Side-Chain Changes in a Minibinder Against an ABM Domain Protein

The target is an ABM domain-containing protein from a Gammaproteobacteria bacterium, and the sequence shown may represent one domain of it. The binder is an 82-residue miniprotein. All structures and binding effects described here are predicted by computation, and none has been measured.

Target sequence: MKKFICMFTLVFACQAKADDLIESLEPVAAAPQVIVVYRNQCPDNQENAIGMVKELIEYEKASSPIAYSSVPGIWDDGTIGAIDLHQSLEMMERAFEWQQKDESWTAQYNAIVSACGGNEFEPSYMVAK

Starting binder: SDDTPEAKAERMKAIEEALKKLKETLEEIKEVYGDDPEKAYNAIKNYMKQIVSVIVLKEDLNEEEKEYLKKKAQEVLEEVLQ

Predicted structure:
């Protein structure tokens, strides 16, 4: 009885591990999701500014009424930014409306732009098909 | 093809509706920041930059329609900021 339970548990654990690895190969997005890539060269202050971007992303996770995901990053040329995933163009529009109407969000965003010497983030959009 | 007169008319109607919504949204943003015109201006500018791309993608606008949208969105911006 106990040997059968242990063997079943061990087999299940091994299969779950293999299944997790296979699932990690899923595409990063599916239709009708939208990926947004943000870039800011942020001369001479990239390390500080990326820390501020991380804090804004944490604020978004806690405060946004519209769910979207964001990861901060540094490009191979040192440009800072983020990659966002929205569920659709409509949900992204609603997220943008929230961002610009939220006093804390805009204050943090403007502080990042100021830390980058006034350089603004440049977005590029991809609608998943 | 999507270049039929009916499809073009539908896209132009969608652009005009989006411009009306844009004006309403920009005025709401302006109201959030009350007597802080610099904060209002920055938020409005940032929204404008992003929303044009959203409209282009949602309506699958051609280059002529995209340029029309940019021109009209700038006129809306100027009306709100006057």
């Amino acid at each position: 009885m106990k040997k059968f339970i242990c063997m079943f548990t061990l087999v299940f654990a091994c299969q779950a591990k293999a299944d997790d690895l296979i699932e990690s190969l899923e595409p990063v997005a599916a239709a009708p999701q939208v990926i947004v890539v943000y870039r800011n060269q942020c001369p001479d202050n990239q390390e500080n500014a990326i820390g501020m971007v991380k804090e804004l992303i944490e604020y978004e996770k806690a405060s946004s009424p519209i769910a979207y995901s964001s990861v901060p990053g540094i490009w191979d040329d040192g440009t800072i930014g983020a990659i966002d995933l929205h569920q659709s163009l409509e949900m992204m529009e609603r997220a943008f409306e929230w961002q610009q109407k939220d006093e804390s969000w805009t204050a943090q965003y403007n502080a990042i732009v100021s830390a980058c010497g006034g350089n603004e983030f440049e977005p590029s959009y991809m609608v998943a098909k | 093809s999507d270049d039929t007169p009916e499809a073009k008319a539908e896209r132009m109607k969608a652009i005009e509706e989006a411009l009306k919504k844009l004006k309403e949204t920009l005025e709401e943003i302006k109201e959030v920041y009350g007597d802080d015109p610099e904060k209002a201006y920055n938020a409005i500018k940032n929204y404008m930059k992003q929303i044009v791309s959203v409209i282009v993608l949602k309506e699958d606008l051609n280059e002529e329609e995209k340029e029309y949208l940019k021109k009209k969105a700038q006129e809306v911006l100027e009306e709100v900021l006057q």

The site is largely helical. Target residues Leu89 and Phe96, with Tyr125 and Val127 on a strand, offer hydrophobic surface. Glu93, Glu97, Gln100, Lys101, Glu103 and Thr106 form a polar stretch, and loops supply Glu120 and Lys129. The binder approaches with two helices.

Each mutant is compared with the incumbent, the best design so far, which is initially the starting binder. Changes always refer to the binder, while residues numbered 89 or higher belong to the target.

1. The changes p.Val54Ala and p.Lys58Arg are together predicted to be deleterious. In binder helix 2, Val54 rests against target Phe96, whereas the smaller alanine meets Glu93 instead. Arg58 keeps the positive charge but loses the salt bridge to Glu93 and only grazes Leu89. New hydrogen bonds from binder Gln50 to Gln99 and Gln100 apparently do not compensate.

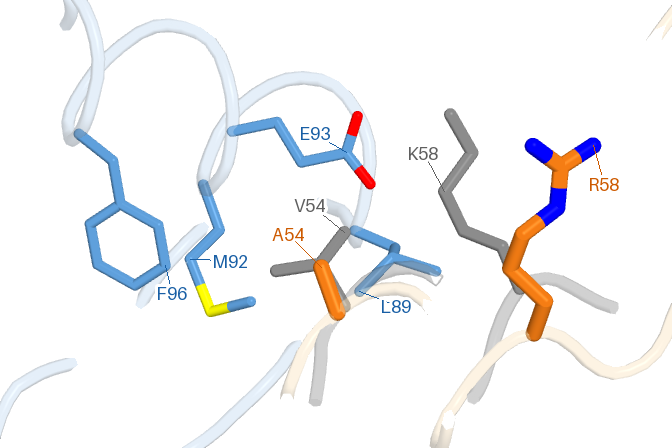
The p.Val54Ala and p.Lys58Arg changes near Leu89, Met92, Glu93 and Phe96, with old side chains gray, new ones orange and target residues blue. Each close-up shows one of several predicted models, with close polar atoms joined by dashes; the text follows the consensus of the predictions, so the two can differ.

2. Combining p.Glu28Ile with p.Ser53Thr is predicted to be strongly deleterious. The mutant cannot be placed reliably on the target, so any explanation rests on the old contacts. Glu28, in helix 1, forms a salt bridge with Lys101 that isoleucine cannot make. Threonine adds a branch, less favorable in helices, where Ser53 meets Tyr125.

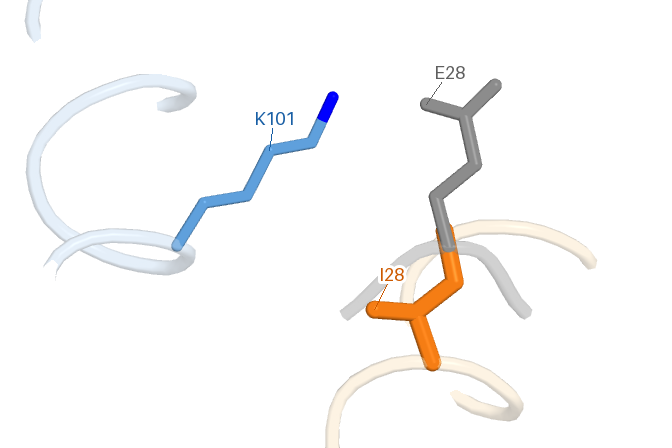
The p.Glu28Ile change beside target Lys101.

3. The pair p.Thr25Leu and p.Ile51Leu is predicted to be strongly deleterious. Thr25 lies against Glu97, but its replacement touches Lys101 instead. Ile51 contacts Glu93, while Leu51 finds no stable partner. Binder Ile29 and Tyr47 also lose contact with Lys101 and Glu97, respectively. Leucine and isoleucine are equal in size, yet their different branching may matter here.

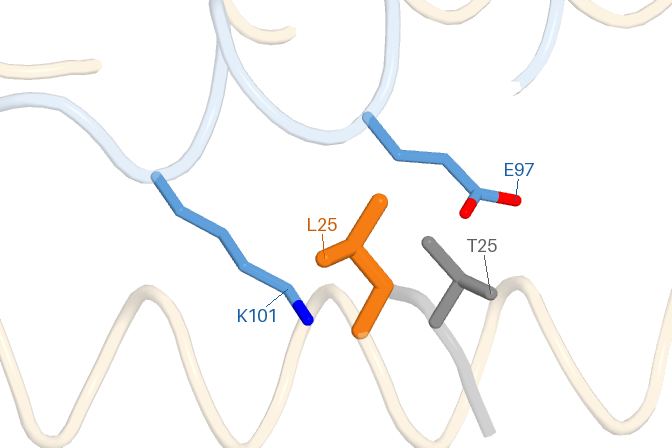
The p.Thr25Leu change with target Glu97 and Lys101.

4. With p.Glu28Gln and p.Tyr47Asn, the effect is predicted to be strongly deleterious. No dependable binding mode emerges. Tyr47, in helix 2, spans Phe96, Glu97 and Gln100 and hydrogen-bonds to Glu97; asparagine is probably too short to cover that surface. Gln28 also removes the charge facing Lys101.

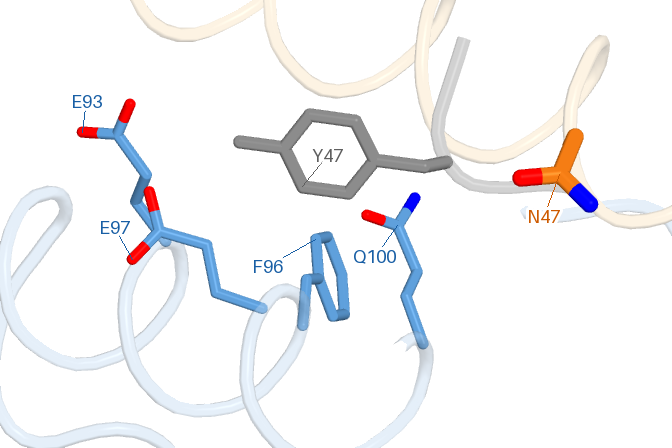
The p.Tyr47Asn change among target Glu93, Phe96, Glu97 and Gln100.

5. Introducing p.Tyr47Trp and p.Val54Ser is predicted to be strongly deleterious. The complex is too uncertain to inspect, but both original residues contact Phe96. Tryptophan remains aromatic while adding bulk and losing the hydroxyl, and serine gives up valine's hydrophobic surface. Either could spoil the fit.

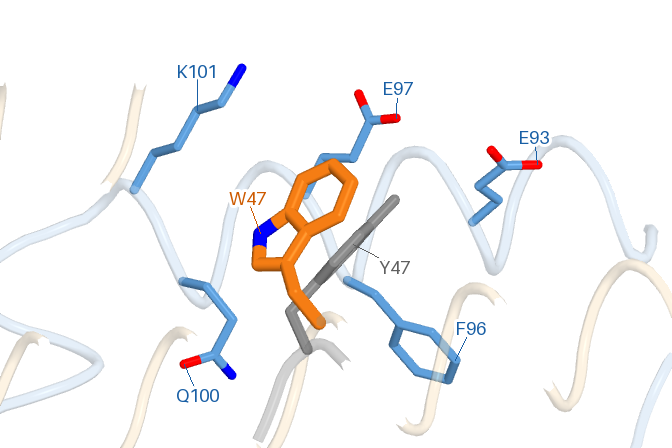
The p.Tyr47Trp change, laid onto the incumbent's pose, near target Phe96, Glu97 and Gln100.

6. The mutant carrying p.Thr25Val and p.Tyr33Val is predicted to be strongly deleterious. Its position on the target is unresolved. Tyr33, in helix 1, hydrogen-bonds to the Gln100 backbone and Thr106 and lies against Glu103. Valine has neither the reach nor the polar group for this role. At position 25, it preserves threonine's shape but removes a hydroxyl near Glu97.

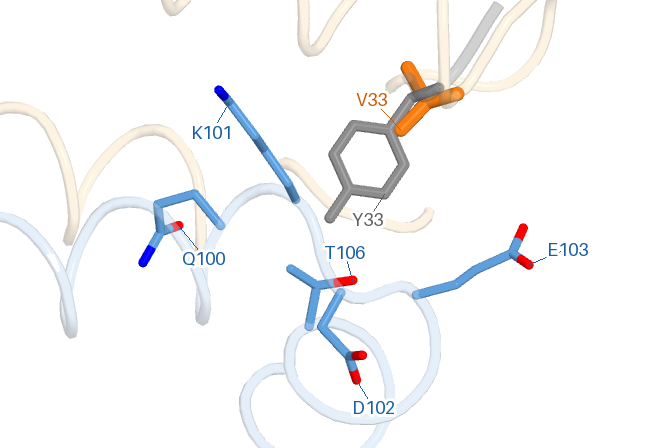
The p.Tyr33Val change facing target Gln100, Glu103 and Thr106.

7. Together, p.Val32Pro and p.Tyr47Arg are predicted to be strongly deleterious. No trustworthy complex results. Proline lacks the backbone amide hydrogen that a helix uses and may distort helix 1 where Val32 meets Lys101. Arginine might seem suited to nearby Glu97, but it sacrifices the aromatic ring against Phe96.

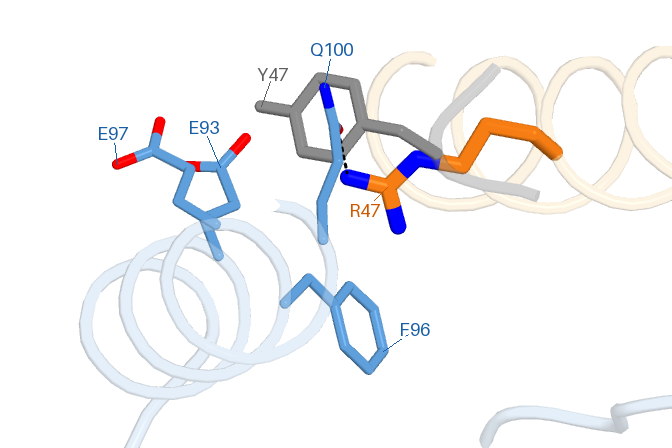
The p.Tyr47Arg change near target Glu93, Phe96, Glu97 and Gln100.

8. Pairing p.Glu28Gln with p.Leu57Ile is predicted to be strongly deleterious. The binder's placement is again uncertain. Leu57, in helix 2, bridges Leu89, Tyr125 and Val127, and isoleucine, which branches nearer the backbone, may fit that patch less well. Glutamine also forfeits the Lys101 salt bridge, so neither change can be singled out.

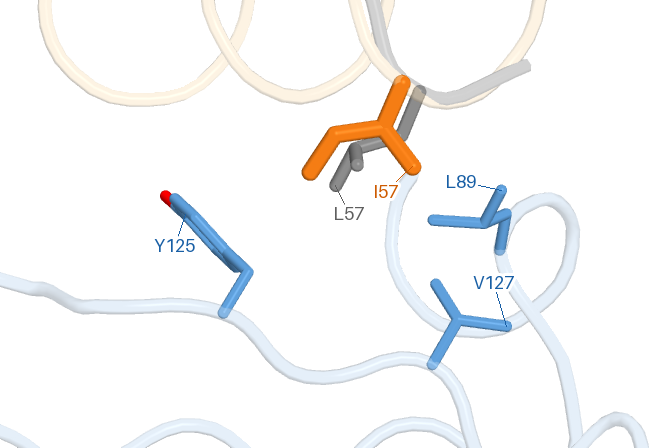
The p.Leu57Ile change against target Leu89, Tyr125 and Val127.

9. The changes p.Asn46Ser and p.Val54Tyr are predicted to be strongly deleterious. They yield no reliable arrangement. Asn46, in helix 2, only brushes Gln100, Tyr109 and Asn110, so its contacts explain little. Tyrosine may crowd the space beside Phe96. With the alanine and serine mutants, this suggests that position 54 needs a close match in size.

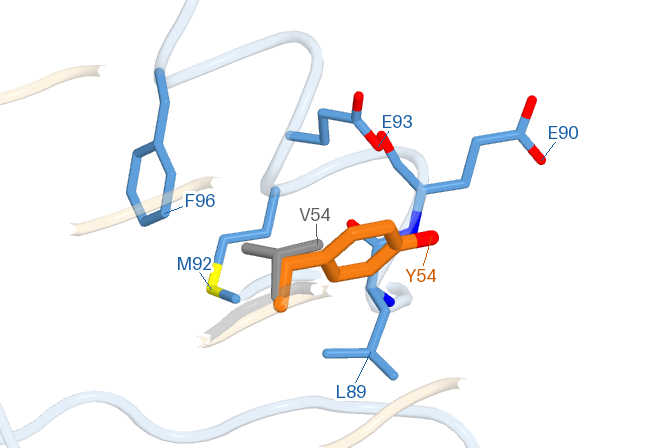
The p.Val54Tyr change, laid onto the incumbent's pose, near target Leu89, Met92, Glu93 and Phe96.

10. For p.Val32Glu with p.Leu57Val, the result is predicted to be strongly deleterious. Glutamate could in principle pair with Lys101, which Val32 touches, but no credible complex is available to show this. The shorter Val57 may be unable to span the hydrophobic patch from Leu89 to Tyr125 and Val127.

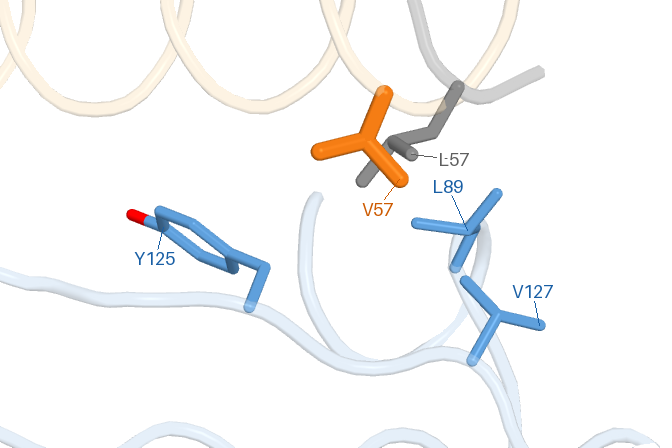
The p.Leu57Val change with target Leu89, Tyr125 and Val127.

11. The combination of p.Ile29Thr and p.Val54Ala is predicted to be strongly deleterious. Ile29, in helix 1, lies against Gln100 and Lys101. Threonine gains a hydrogen bond to Gln100 but leaves Lys101, as does binder Val32. Ala54 again trades Phe96 for Glu93. The added hydrogen bond seems a poor exchange for the lost packing.

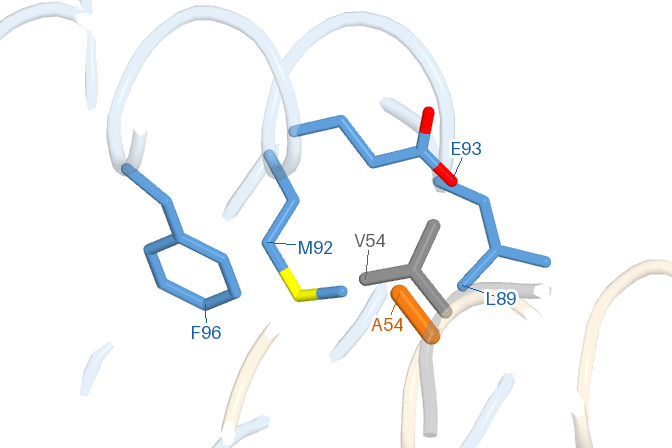
The p.Val54Ala change near target Leu89, Met92, Glu93 and Phe96.

12. Making p.Val32Ile and p.Tyr33His together is predicted to be beneficial. Ile32 keeps the Lys101 contact with a slightly larger nonpolar side chain, suited to lysine's hydrocarbon stem. His33 retains the hydrogen bond to the Gln100 backbone and exchanges the one to Thr106 for one to Glu103. Binder Lys39, in helix 2, now forms a salt bridge with Glu103 and touches Thr106, perhaps because the smaller ring leaves room. Although the changes cannot be credited separately, both are carried forward in the new incumbent.

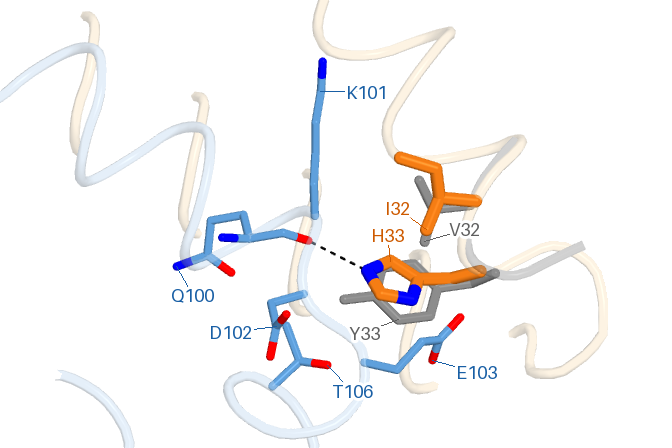
The p.Val32Ile and p.Tyr33His changes beside target Gln100, Lys101, Glu103 and Thr106.

13. Adding p.Ser53Gln and p.Asp60Glu is predicted to be beneficial. Gln53 meets Tyr125 as serine does, but it favors a helix and may lay more surface against the ring. In a binder loop, Asp60 has no lasting partner, while the longer Glu60 just reaches the oppositely charged Lys129. These small differences only partly explain the gain. This mutant becomes the incumbent, retaining Ile32 and His33.

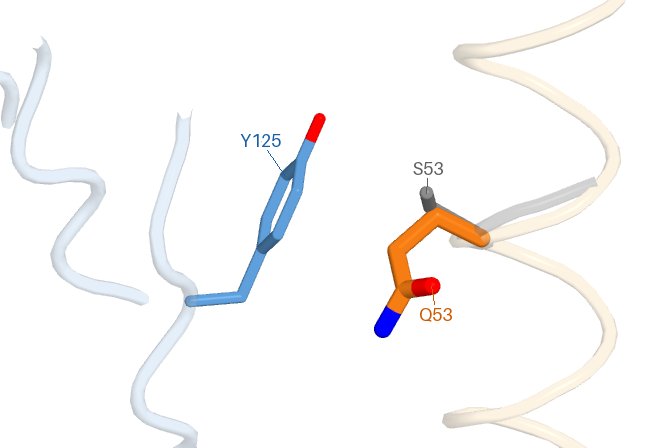
The p.Ser53Gln change next to target Tyr125.

14. Jointly, p.Lys39Ala and p.Ala43Ser are predicted to be strongly deleterious. Alanine abolishes the Glu103 salt bridge and the Thr106 contact, and binder His33 loses its hydrogen bond to Glu103. Ser43 turns a marginal contact with Gln100 into a hydrogen bond. The network around Glu103 appears to be worth more than this addition.

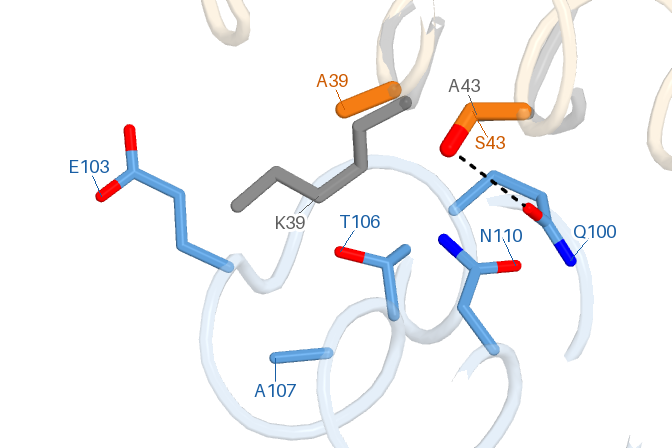
The p.Lys39Ala and p.Ala43Ser changes near target Gln100, Glu103 and Thr106.

15. The pair p.Asn46Tyr and p.Leu57Val is predicted to be strongly deleterious. Tyr46 settles against Tyr109, which asparagine only skims. Val57, however, keeps Leu89 while losing Tyr125 and Val127. This supports the inference that position 57 needs leucine's reach, though a cost from Tyr46 cannot be excluded.

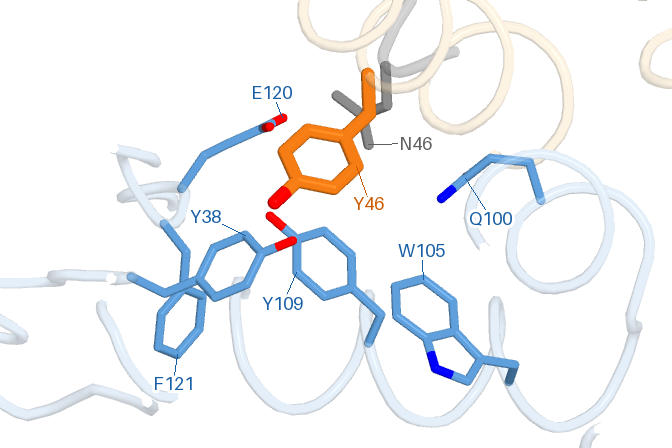
The p.Asn46Tyr change near target Gln100, Trp105, Tyr109 and Glu120.

16. Together, p.Asn46Ser and p.Lys58Glu are predicted to be strongly deleterious. The mutant has no well-defined position on the target. In the incumbent, Asn46 lightly touches Gln100, Tyr109 and Glu120, and Lys58 only grazes Leu89. Such slight contacts do not explain the result, although reversing the charge near Glu93 could introduce repulsion.

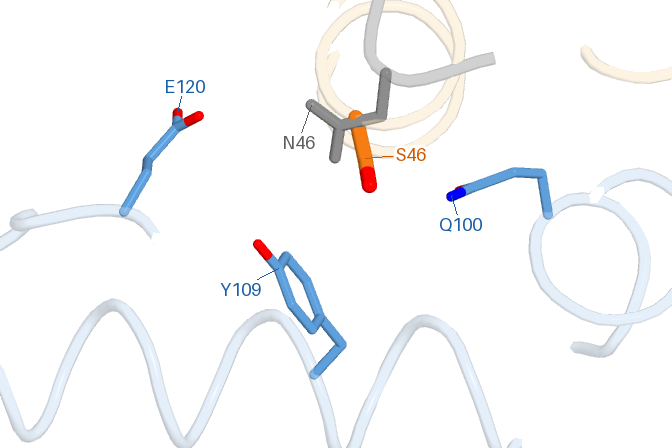
The p.Asn46Ser change, laid onto the incumbent's pose, with target Gln100, Tyr109 and Glu120.

17. Combining p.Asn46Gln with p.Lys58Val is predicted to be strongly deleterious. The binding mode is uncertain, and the faint original contacts again offer little explanation. Glutamine lengthens the amide side chain near Tyr109. Valine removes a positive charge near an acidic surface and is less favorable in a helix.

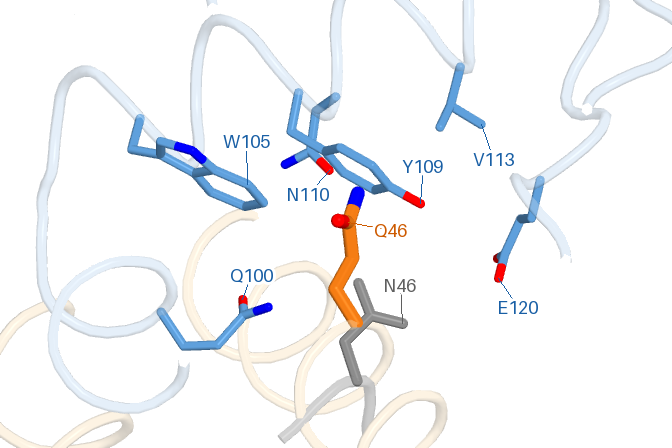
The p.Asn46Gln change, laid onto the incumbent's pose, near target Gln100, Tyr109, Asn110 and Glu120.

18. The changes p.His33Tyr and p.Glu60Gly are predicted to be strongly deleterious. The restored tyrosine hydrogen-bonds to Thr106 and the backbones of Gln100 and Asp102, but not to Glu103. Binder Lys39 loses Glu103 and Thr106, consistent with the larger ring excluding it. Gly60 gives up the slight Lys129 contact and may loosen the loop, so the loss cannot be assigned to tyrosine alone.

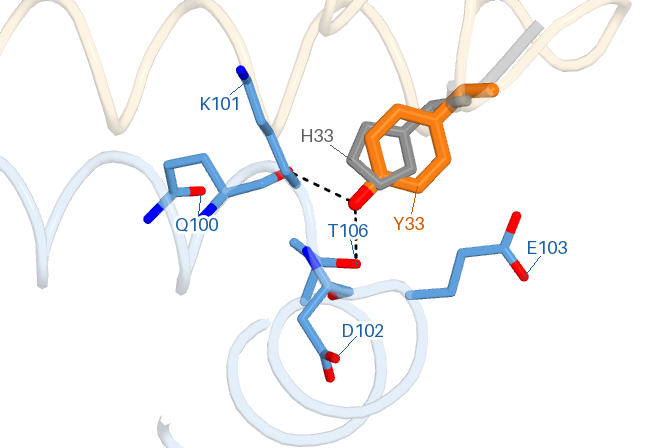
The p.His33Tyr change among target Gln100, Asp102, Glu103 and Thr106.

19. With p.His33Phe and p.Val54Gln, the effect is predicted to be strongly deleterious. No reliable complex is obtained. Phenylalanine keeps a ring but cannot make histidine's hydrogen bonds to Glu103 and the Gln100 backbone. Glutamine puts a longer, polar side chain where Val54 nestles against Glu93 and Phe96.

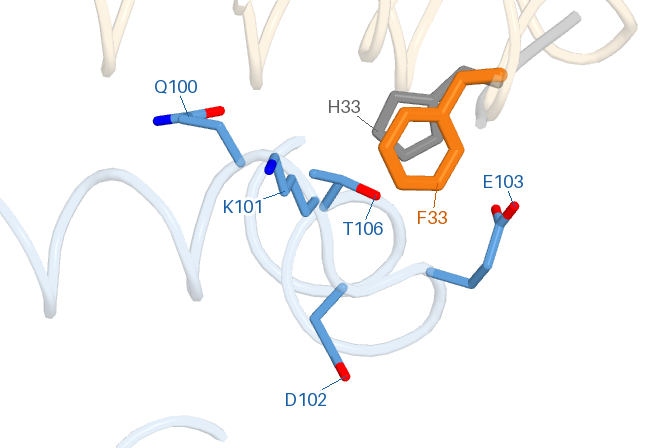
The p.His33Phe change, laid onto the incumbent's pose, facing target Gln100, Glu103 and Thr106.

The best design overall is mutant 13, which carries p.Val32Ile, p.Tyr33His, p.Ser53Gln and p.Asp60Glu. It is predicted to be far better than the starting binder, and its interface is modelled with confidence.

Final binder: SDDTPEAKAERMKAIEEALKKLKETLEEIKEIHGDDPEKAYNAIKNYMKQIVQVIVLKEELNEEEKEYLKKKAQEVLEEVLQ

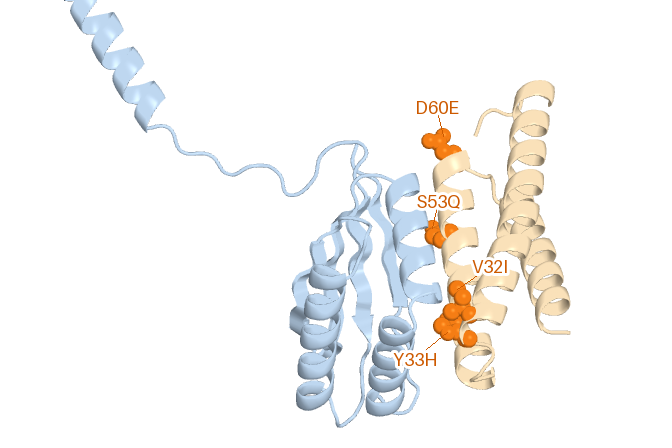
The whole final complex, with the target pale blue, the binder pale orange and side chains that differ from the start as orange spheres.

Because changes were made in pairs, the preferences of individual positions remain inferences. On binder helix 2, the predictions favor a closely fitted, largely hydrophobic face: Tyr47 across target Phe96, Glu97 and Gln100, Ile51 against Glu93, compact Val54 against Phe96, and Leu57 spanning Leu89, Tyr125 and Val127. Gln50 adds a hydrogen bond to Gln100, and Gln53 rests against Tyr125.

Along the polar stretch, they favor a small hydrogen-bonding ring at binder position 33 and a positive charge at 39, both engaging Glu103. Target Lys101 is best met by nonpolar Ile29 and Ile32 together with acidic Glu28, while Thr25 lies against Glu97. Binder Lys21 and Lys45 complement Glu93 and Glu120, and Glu60 sits near Lys129.

The predictions argue against resizing positions 47 and 54, shortening or rebranching 57, removing the charges at 28 and 39, and placing proline in helix 1. They also favor keeping Asn46 and Lys58 despite their slight contacts, and preserving existing packing and salt bridges over trading them for a new hydrogen bond.